# A minibinder against N-acetylneuraminate cytidylyltransferase

This site on N-acetylneuraminate cytidylyltransferase from Bacillota asks a binder to match several kinds of chemistry at once. An exposed helix runs from acidic through nonpolar to basic side chains, while nearby loops and strands offer backbone groups that need hydrogen-bond partners once water is displaced.

Target sequence: MNKIMLKEVTREDVDLLFEWANDDTVRENSFNSNKIEYCEHKAWFYRKLQSIDCKIYIGYCNNIPIGQIRIDIEGATAVIGYSVDKHYRGKGYGTLLLNELISKIRHANRNINNVIGRVKDNNFSSQRTFEKAGFVRKIEDETIIYYKSVGE

Starting minibinder, 71 residues: MSANDAEDIERLMRAMARLREVVARGETSGELFAEIYHLLERLAPKYPELKAVTDEFLDLAEISYFRRQGN

The two are predicted to dock like this:
Amino acid sequence: MNKIMLKEVTREDVDLLFEWANDDTVRENSFNSNKIEYCEHKAWFYRKLQSIDCKIYIGYCNNIPIGQIRIDIEGATAVIGYSVDKHYRGKGYGTLLLNELISKIRHANRNINNVIGRVKDNNFSSQRTFEKAGFVRKIEDETIIYYKSVGE
Amino acid sequence: MSANDAEDIERLMRAMARLREVVARGETSGELFAEIYHLLERLAPKYPELKAVTDEFLDLAEISYFRRQGN
């Protein structure tokens, strides 16, 4: 299993993130599977880049981008979104993305106590990814909420 | 304000009204997002009074995008 370096995204990453967000598997595993429109994505992305409450990273392995991971900070809680490039799925990179993000949160000068991720109940691959990264599950309706304490 | 800009601001307001309806139905429209995006890109730097319209557009994009996110 290779080491991943998380780098904060810049405006130049907009098209790669759009490609990843519209990947068929990513859409199927999202709570709304409809395709994302490009200018909708651009509006969202550029707003998030300027937000102090959102951090978006690309994970690199040997200078190759393998996936993205993002947090949206809501008080003392960070909400995670991640995805892995289709050519790199099934190789443990999802767990590496989560572990690297947790490390960054623990070393950050933000008062974040908890990290959560929302996963559909039929997305077994992502459920295992969160569990391998040490998250604890809780079911709410058709959504599984994964929690990890990081303030300890 | 020029007559062309006044016309484009009217187009912007009509497109925003249509976008509100589309997003309220849980739908999306790439054509509306593109039209509004490009109008605001040109007009918002010239007219500070369009700040509220820009903020609403970004809120609608975030609502629509949030519906499409998951792990």

All structures are computed, and each outcome comes from comparing the scores of predicted interfaces, not from measurement.

Initially, binder helix 2 sets F33 and Y37 against target C39 and its neighbours. Binder helix 3 follows the target helix, with D59 and E62 at its basic end and Y65 and R68 near target I36 and E40. The binder's tail extends to N71, which rests against target Y82 and F130. Every swap is made in the binder, and each round starts from, and is compared with, the best design so far.

## The end of helix 3 and target I36 and E40

Round 1 makes the swaps A34→L + Y65→H, and predicted binding is weaker. Binder A34 originally lies against target C39, while binder Y65 nestles among target I36, E40, H41 and W44 and hydrogen-bonds to H41. Histidine may fill that space less well, but the variant cannot be placed reliably, and either swap could be responsible.

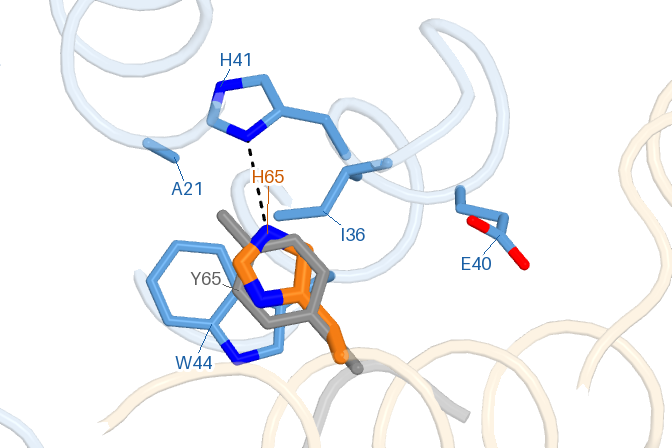
Y65→H, with the old side chain in gray, the new one in orange, and target I36, E40, H41 and W44 in blue. Throughout, dashed lines are the polar contacts of just the one model drawn; the text counts only contacts that most of the models share.

In round 2, R68→M, predicted affinity falls. The arginine forms a salt bridge with target E40, hydrogen-bonds to the backbone of target K35 and lies along target N32 and I36. Methionine offers a long chain without the charge or hydrogen-bond donors, a plausible cause, although its own contacts are uncertain.

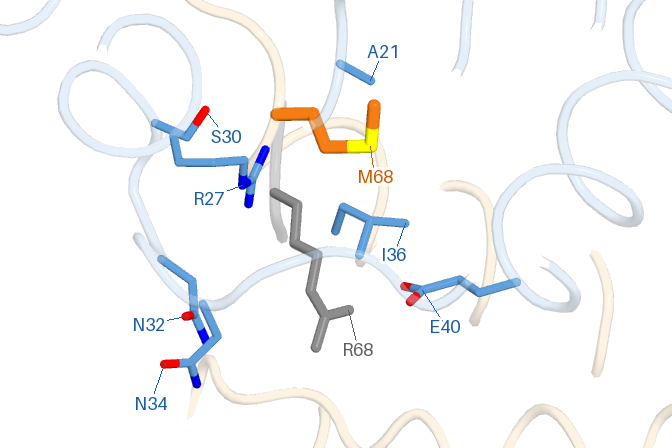
R68→M near target R27, N32, I36 and E40.

Round 3, H38→I + Y65→W, is inferior by the score. Binder H38 only grazes target C39, whereas binder Y65 sits in the middle of the interface. Tryptophan is bulkier and lacks the tyrosine hydroxyl, so it may fit poorly beside target H41. No dependable binding mode emerges, and the swaps cannot be judged separately.

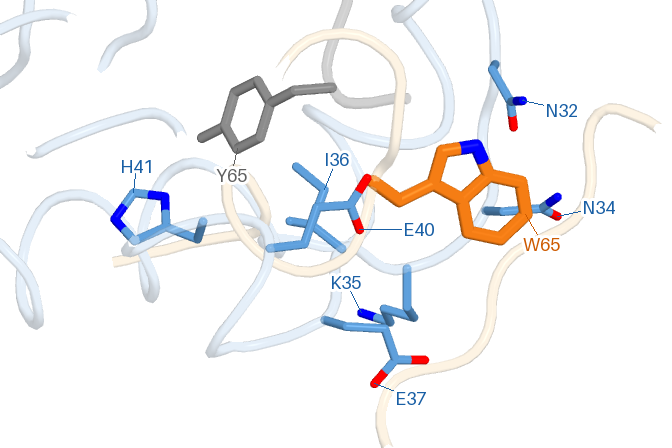
Y65→W laid onto the earlier design's pose, with target I36, E37, E40 and H41.

Round 4 introduces R68→K, and predicted binding is stronger. Lysine keeps the salt bridge to target E40 and the hydrogen bonds to target R27, S30 and K35, and adds close contact with K35 and E40. Its slimmer tip may seat the same charge more snugly. Elsewhere, the binder's L58 backbone gains a hydrogen bond to target R47, while binder T28 and Q69 lose theirs to target E40 and F31, respectively. K68 is carried forward.

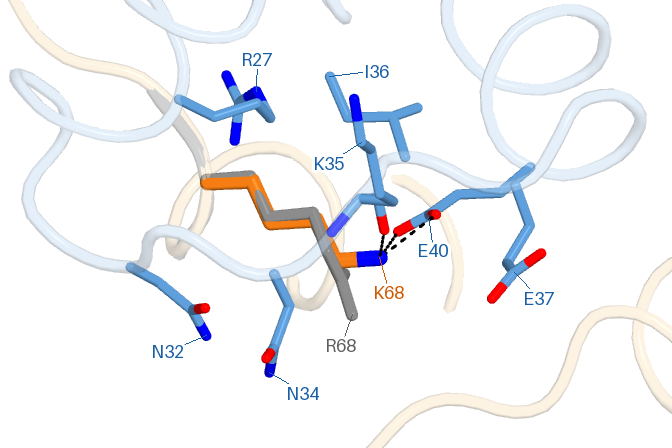
R68→K among target R27, N32, K35, I36 and E40.

## Helix 3 from target R47 to E40

With L58→A in round 5, predicted affinity rises. Leucine touches target A43 and R47, with a backbone hydrogen bond to R47; alanine simply rests against R47. Binder T28 gains a hydrogen bond to target E37 and binder E62 meets target W44, although binder Y37 leaves target A43. A smaller side chain may let the helices settle together more favorably. A58 joins K68 in the best design so far.

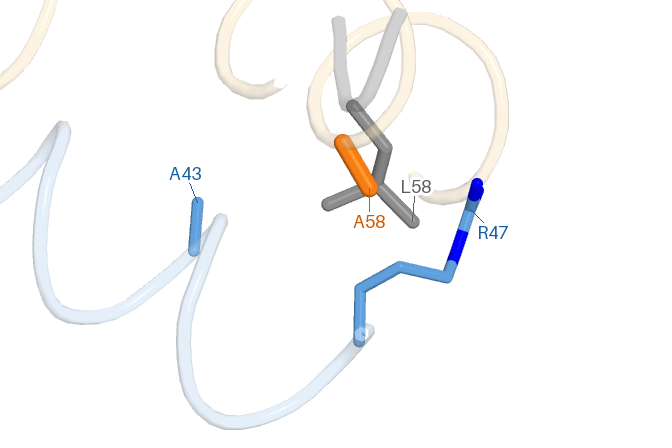
L58→A facing target A43 and R47.

Round 6 tests A58→K, and predicted binding is much weaker. Alanine's contact with target R47 is gone, and lysine merely brushes target A43. Binder Y37 and F57 also lose their contacts with target K42 and A43, respectively. A long, positive side chain beside an arginine may displace the helix through both bulk and repulsion.

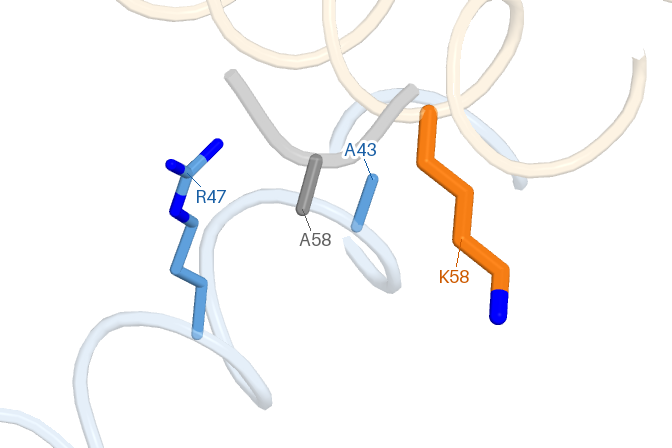
A58→K beside target A43 and R47.

The swap in round 7 is K68→S, which is far inferior by the score. Serine is uncharged and probably too short to reproduce lysine's reach to target E40 and the K35 backbone. This is inferred from the lysine's contacts, since the variant has no reliable placement.

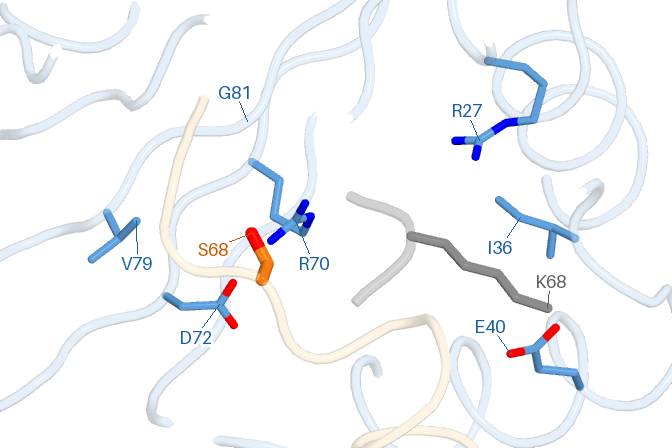
K68→S laid onto the earlier design's pose, with target R27, I36, E40 and R70.

Round 8 combines A34→Q + A58→D, and predicted affinity falls steeply. Binder Q34 gains a hydrogen bond to target E37. Binder D58 might be expected to pair with target R47, but lies against target A43 instead. Binder Y37 and F57 lose the same contacts as in round 6. Similar disruption with opposite charges suggests that size matters at position 58, though Q34 may contribute.

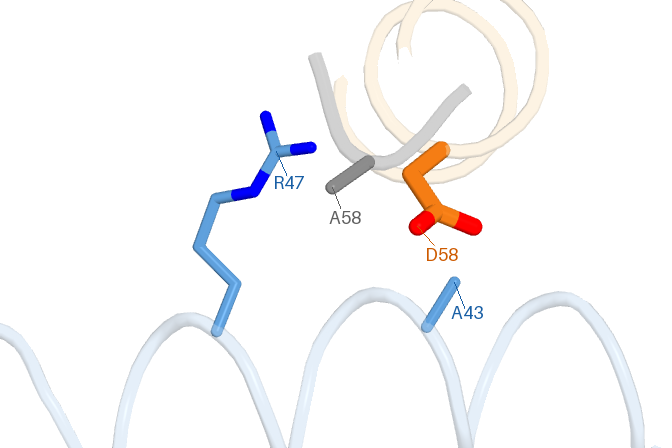
A58→D with target A43 and R47.

## Both ends of the target helix

In round 9, F33→M + D55→Q, predicted binding is far weaker. Beforehand, the ring of binder F33 covers target E37, C39 and E40, and the backbone of binder D55 hydrogen-bonds to target R47. The swaps remove a flat surface at one end and a complementary charge at the other. Either could matter, and the modelled complex is too uncertain to say which.

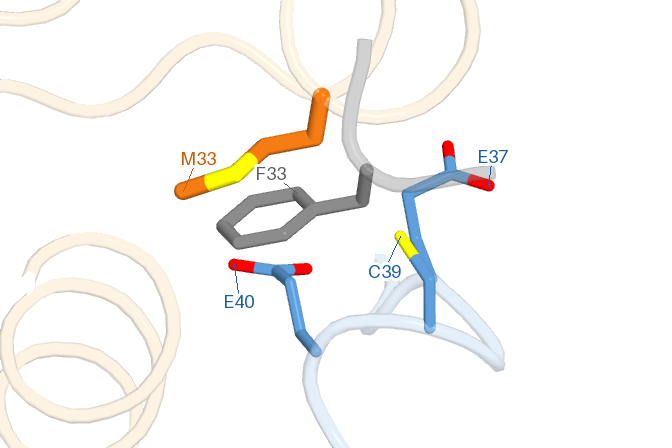
F33→M near target E37, C39 and E40.

Round 10 pairs F33→Y + E62→Q and proves much inferior by the score. Tyrosine touches the same target residues as phenylalanine. Glutamine stays against target W44 and K48 but gives up the salt bridges to target R47 and K48. That is the visible change, yet the added hydroxyl on binder residue 33 could carry its own cost, so the cause remains open.

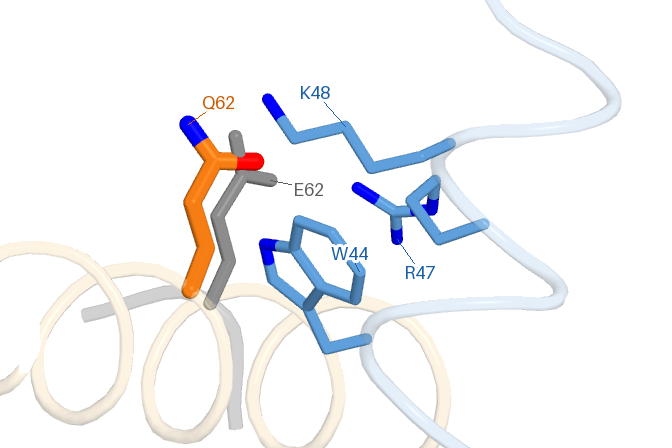
E62→Q beside target W44, R47 and K48.

Round 11 makes the swap K68→A, and predicted affinity falls sharply. A methyl group cannot form lysine's salt bridge to target E40 and offers little surface to target N32 and I36. As with methionine and serine, no trustworthy arrangement is found, which suggests that this position needs a positive charge.

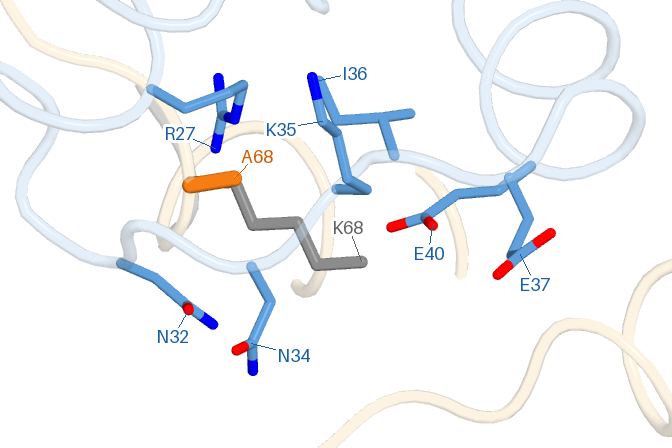
K68→A with target N32, K35, I36 and E40.

With E62→M in round 12, predicted binding is much weaker. Glutamate lies against target W44 and pairs with target R47 and K48. Methionine changes both charge and shape, and without a credible model of the complex, the contacts do not show which matters.

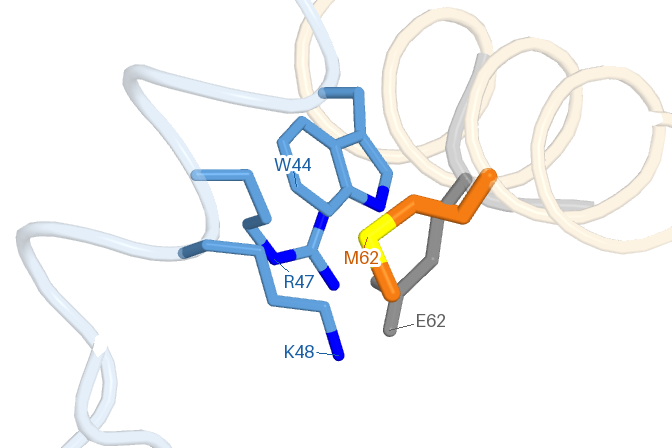
E62→M near target W44, R47 and K48.

## The binder's tail and the neighbouring helix faces

Round 13, Q69→H, is far inferior by the score. In the best design so far, this tail glutamine makes only glancing contact with target S30, F31, W44 and R70. The histidine variant cannot be positioned with confidence. Such light contacts do not explain so large an effect.

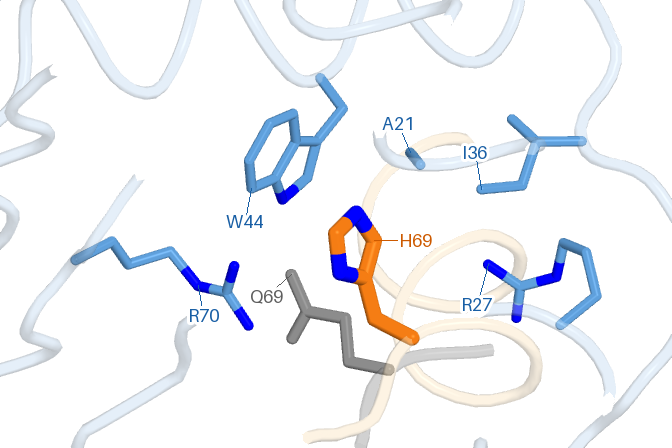
Q69→H with target R27, I36, W44 and R70.

Round 14 introduces Y37→W + G70→R, and predicted affinity falls. Tryptophan keeps tyrosine's contacts with target C39 and K42 and extends to A43 and Y46, while the new arginine forms a backbone hydrogen bond with target F31. However, binder E62 loses its salt bridge to target R47 and its packing against K48, and binder N71 loses its hydrogen bond to target I80. The local gains seem to cost fit elsewhere, through either swap or both.

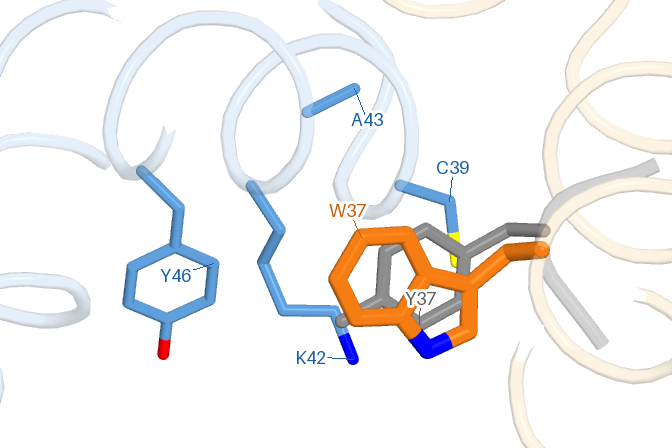
Y37→W against target C39, K42, A43 and Y46.

After Y65→G in round 15, predicted binding is far weaker. Glycine removes the ring that spans target I36, E40, H41 and W44, along with the side-chain hydrogen bond to H41. It also tends to destabilize helices. Both effects probably contribute, though the variant's position on the target is unresolved.

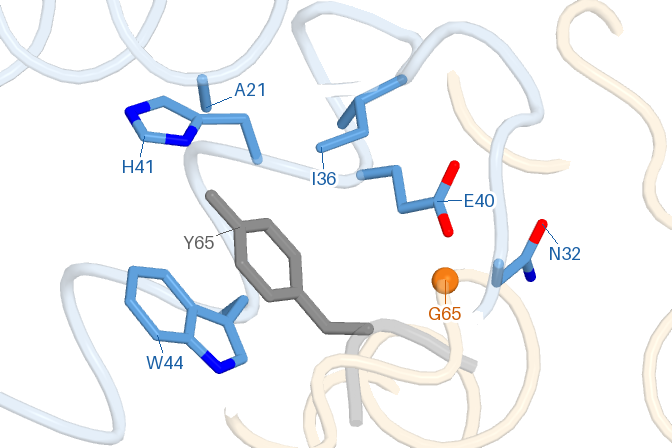
Y65→G near target I36, E40, H41 and W44.

Round 16 applies K68→R, and the result is much inferior by the score. Arginine retains the salt bridge to target E40 but brings its charge close to the positive target R27 and no longer fits closely against K35 and E40. Binder T28 and F33 lose contacts with target E37, and the binder's Y65 backbone loses its hydrogen bond to target E40. Together with round 4, this suggests that the shape of the charged group matters as well as its sign.

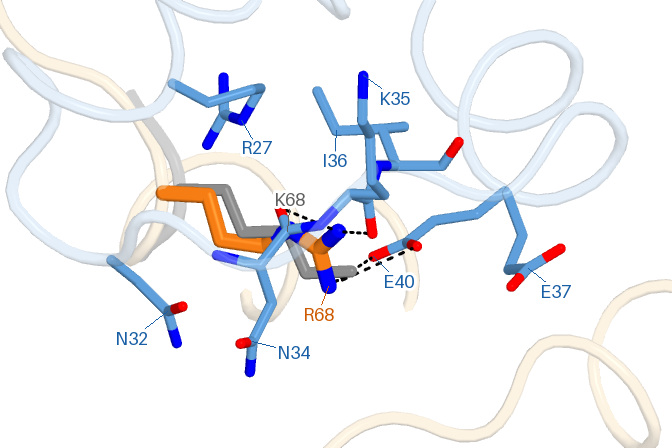
K68→R among target R27, N34, K35 and E40.

## Helix 2 near target E37, and the basic patch

In round 17, F33→W + R67→A, predicted affinity rises greatly. Tryptophan covers target E37, C39 and E40 as phenylalanine does, and alanine keeps the backbone hydrogen bond to target N32. Binder G26 gains a backbone hydrogen bond to target N34, and binder T28 and A61 settle against target E37 and A43, respectively. Binder E62 parts from target W44, and binder Y65 from target E40. The broader ring may improve the fit, or removing arginine may shed an unhelpful charge; neither swap is tested alone. Both are carried forward.

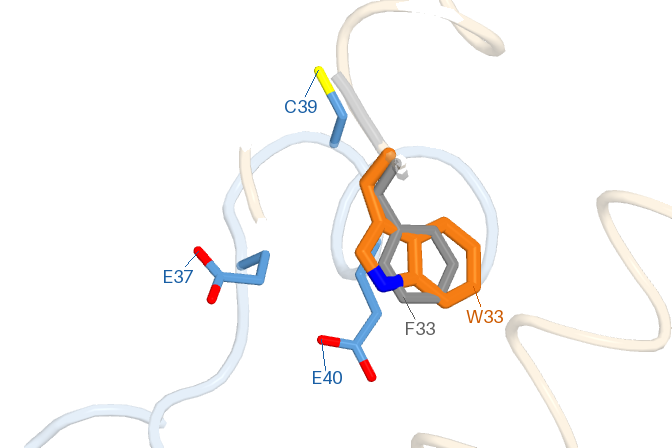
F33→W over target E37, C39 and E40.

Round 18 makes the swaps A34→S + E62→I, and predicted binding is essentially unchanged. Serine, like alanine, only skims target C39. Isoleucine stays against target R47 and K48 without the salt bridges, while binder D55 now forms one with R47 and the binder's G30 backbone hydrogen-bonds to target E37. These gains may compensate, so glutamate at 62 appears replaceable in this setting. Neither swap is kept.

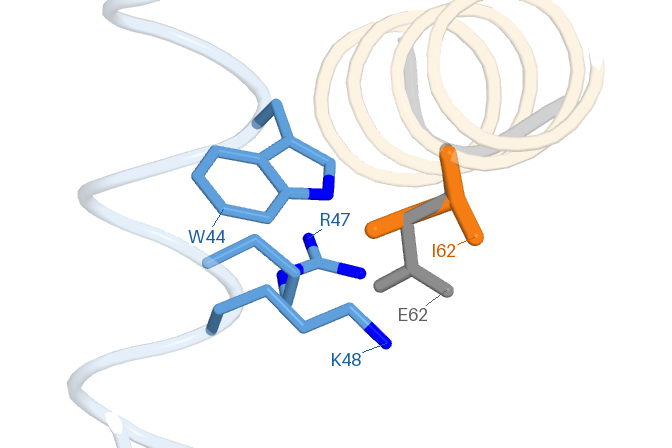
E62→I beside target W44, R47 and K48.

Round 19 tries G30→L + E62→L, and predicted affinity falls a long way. Binder G30 sits at the edge of target E37, where leucine might crowd the interface or alter the start of helix 2. Leucine at binder position 62 cannot form salt bridges, but neither can isoleucine, so charge alone is an unlikely explanation. The variant has no reliable binding mode, and the two effects cannot be separated.

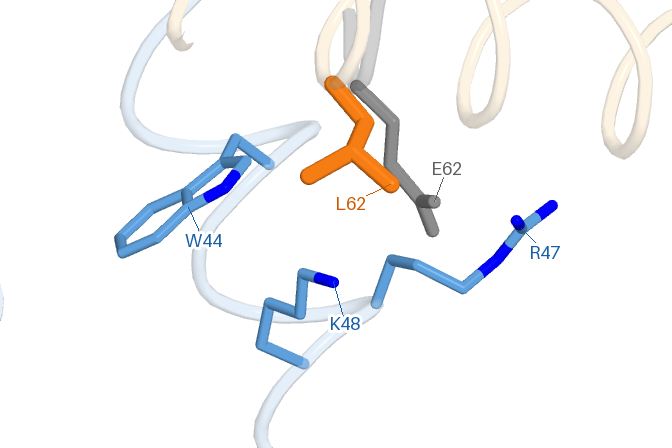
E62→L laid onto the earlier design's pose, with target W44, R47 and K48.

## The whole interface

The best design overall comes from round 17 and carries F33→W + L58→A + R67→A + R68→K. Its predicted binding is far stronger than that of the starting design, and its interface is modelled with confidence.

Final sequence: MSANDAEDIERLMRAMARLREVVARGETSGELWAEIYHLLERLAPKYPELKAVTDEFADLAEISYFAKQGN

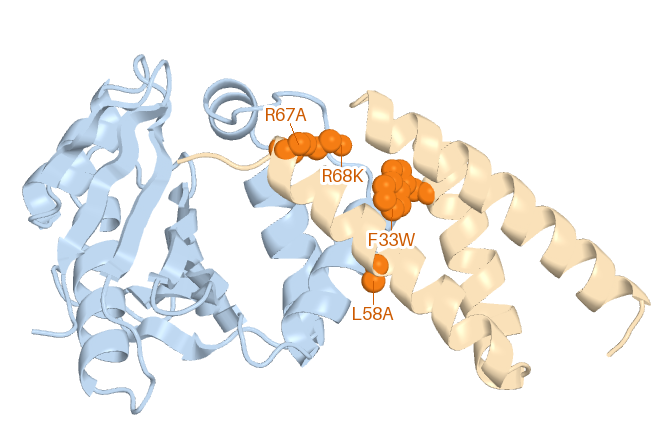
The whole final complex, with the target in pale blue, the binder in pale orange and the side chains that differ from the start as orange spheres.

The predictions favor lysine at binder position 68, where it reaches target E40 and the K35 backbone, and a small alanine at 58, opposite target R47. They also favor keeping tyrosine at 65 against target I36, H41 and W44, and glutamine at 69 beside target F31 and R70. Tryptophan at binder position 33, over target E37, C39 and E40, is favored together with alanine at 67.

At the basic patch, binder D59 and E62 supply salt bridges, although isoleucine at 62 is tolerated alongside serine at 34. Binder Y37 covers target C39 and K42, and binder N71 ties the tail to the backbones of target I80, Y82 and R118. D59 and N71 are never varied, so their importance is inferred from contacts alone.

The predictions argue against neutral residues or arginine at binder position 68, larger side chains at 58, glycine at 65, methionine at 62 and histidine at 69. More generally, they favor a close fit along the whole target helix over extra contact in one place that disturbs the rest.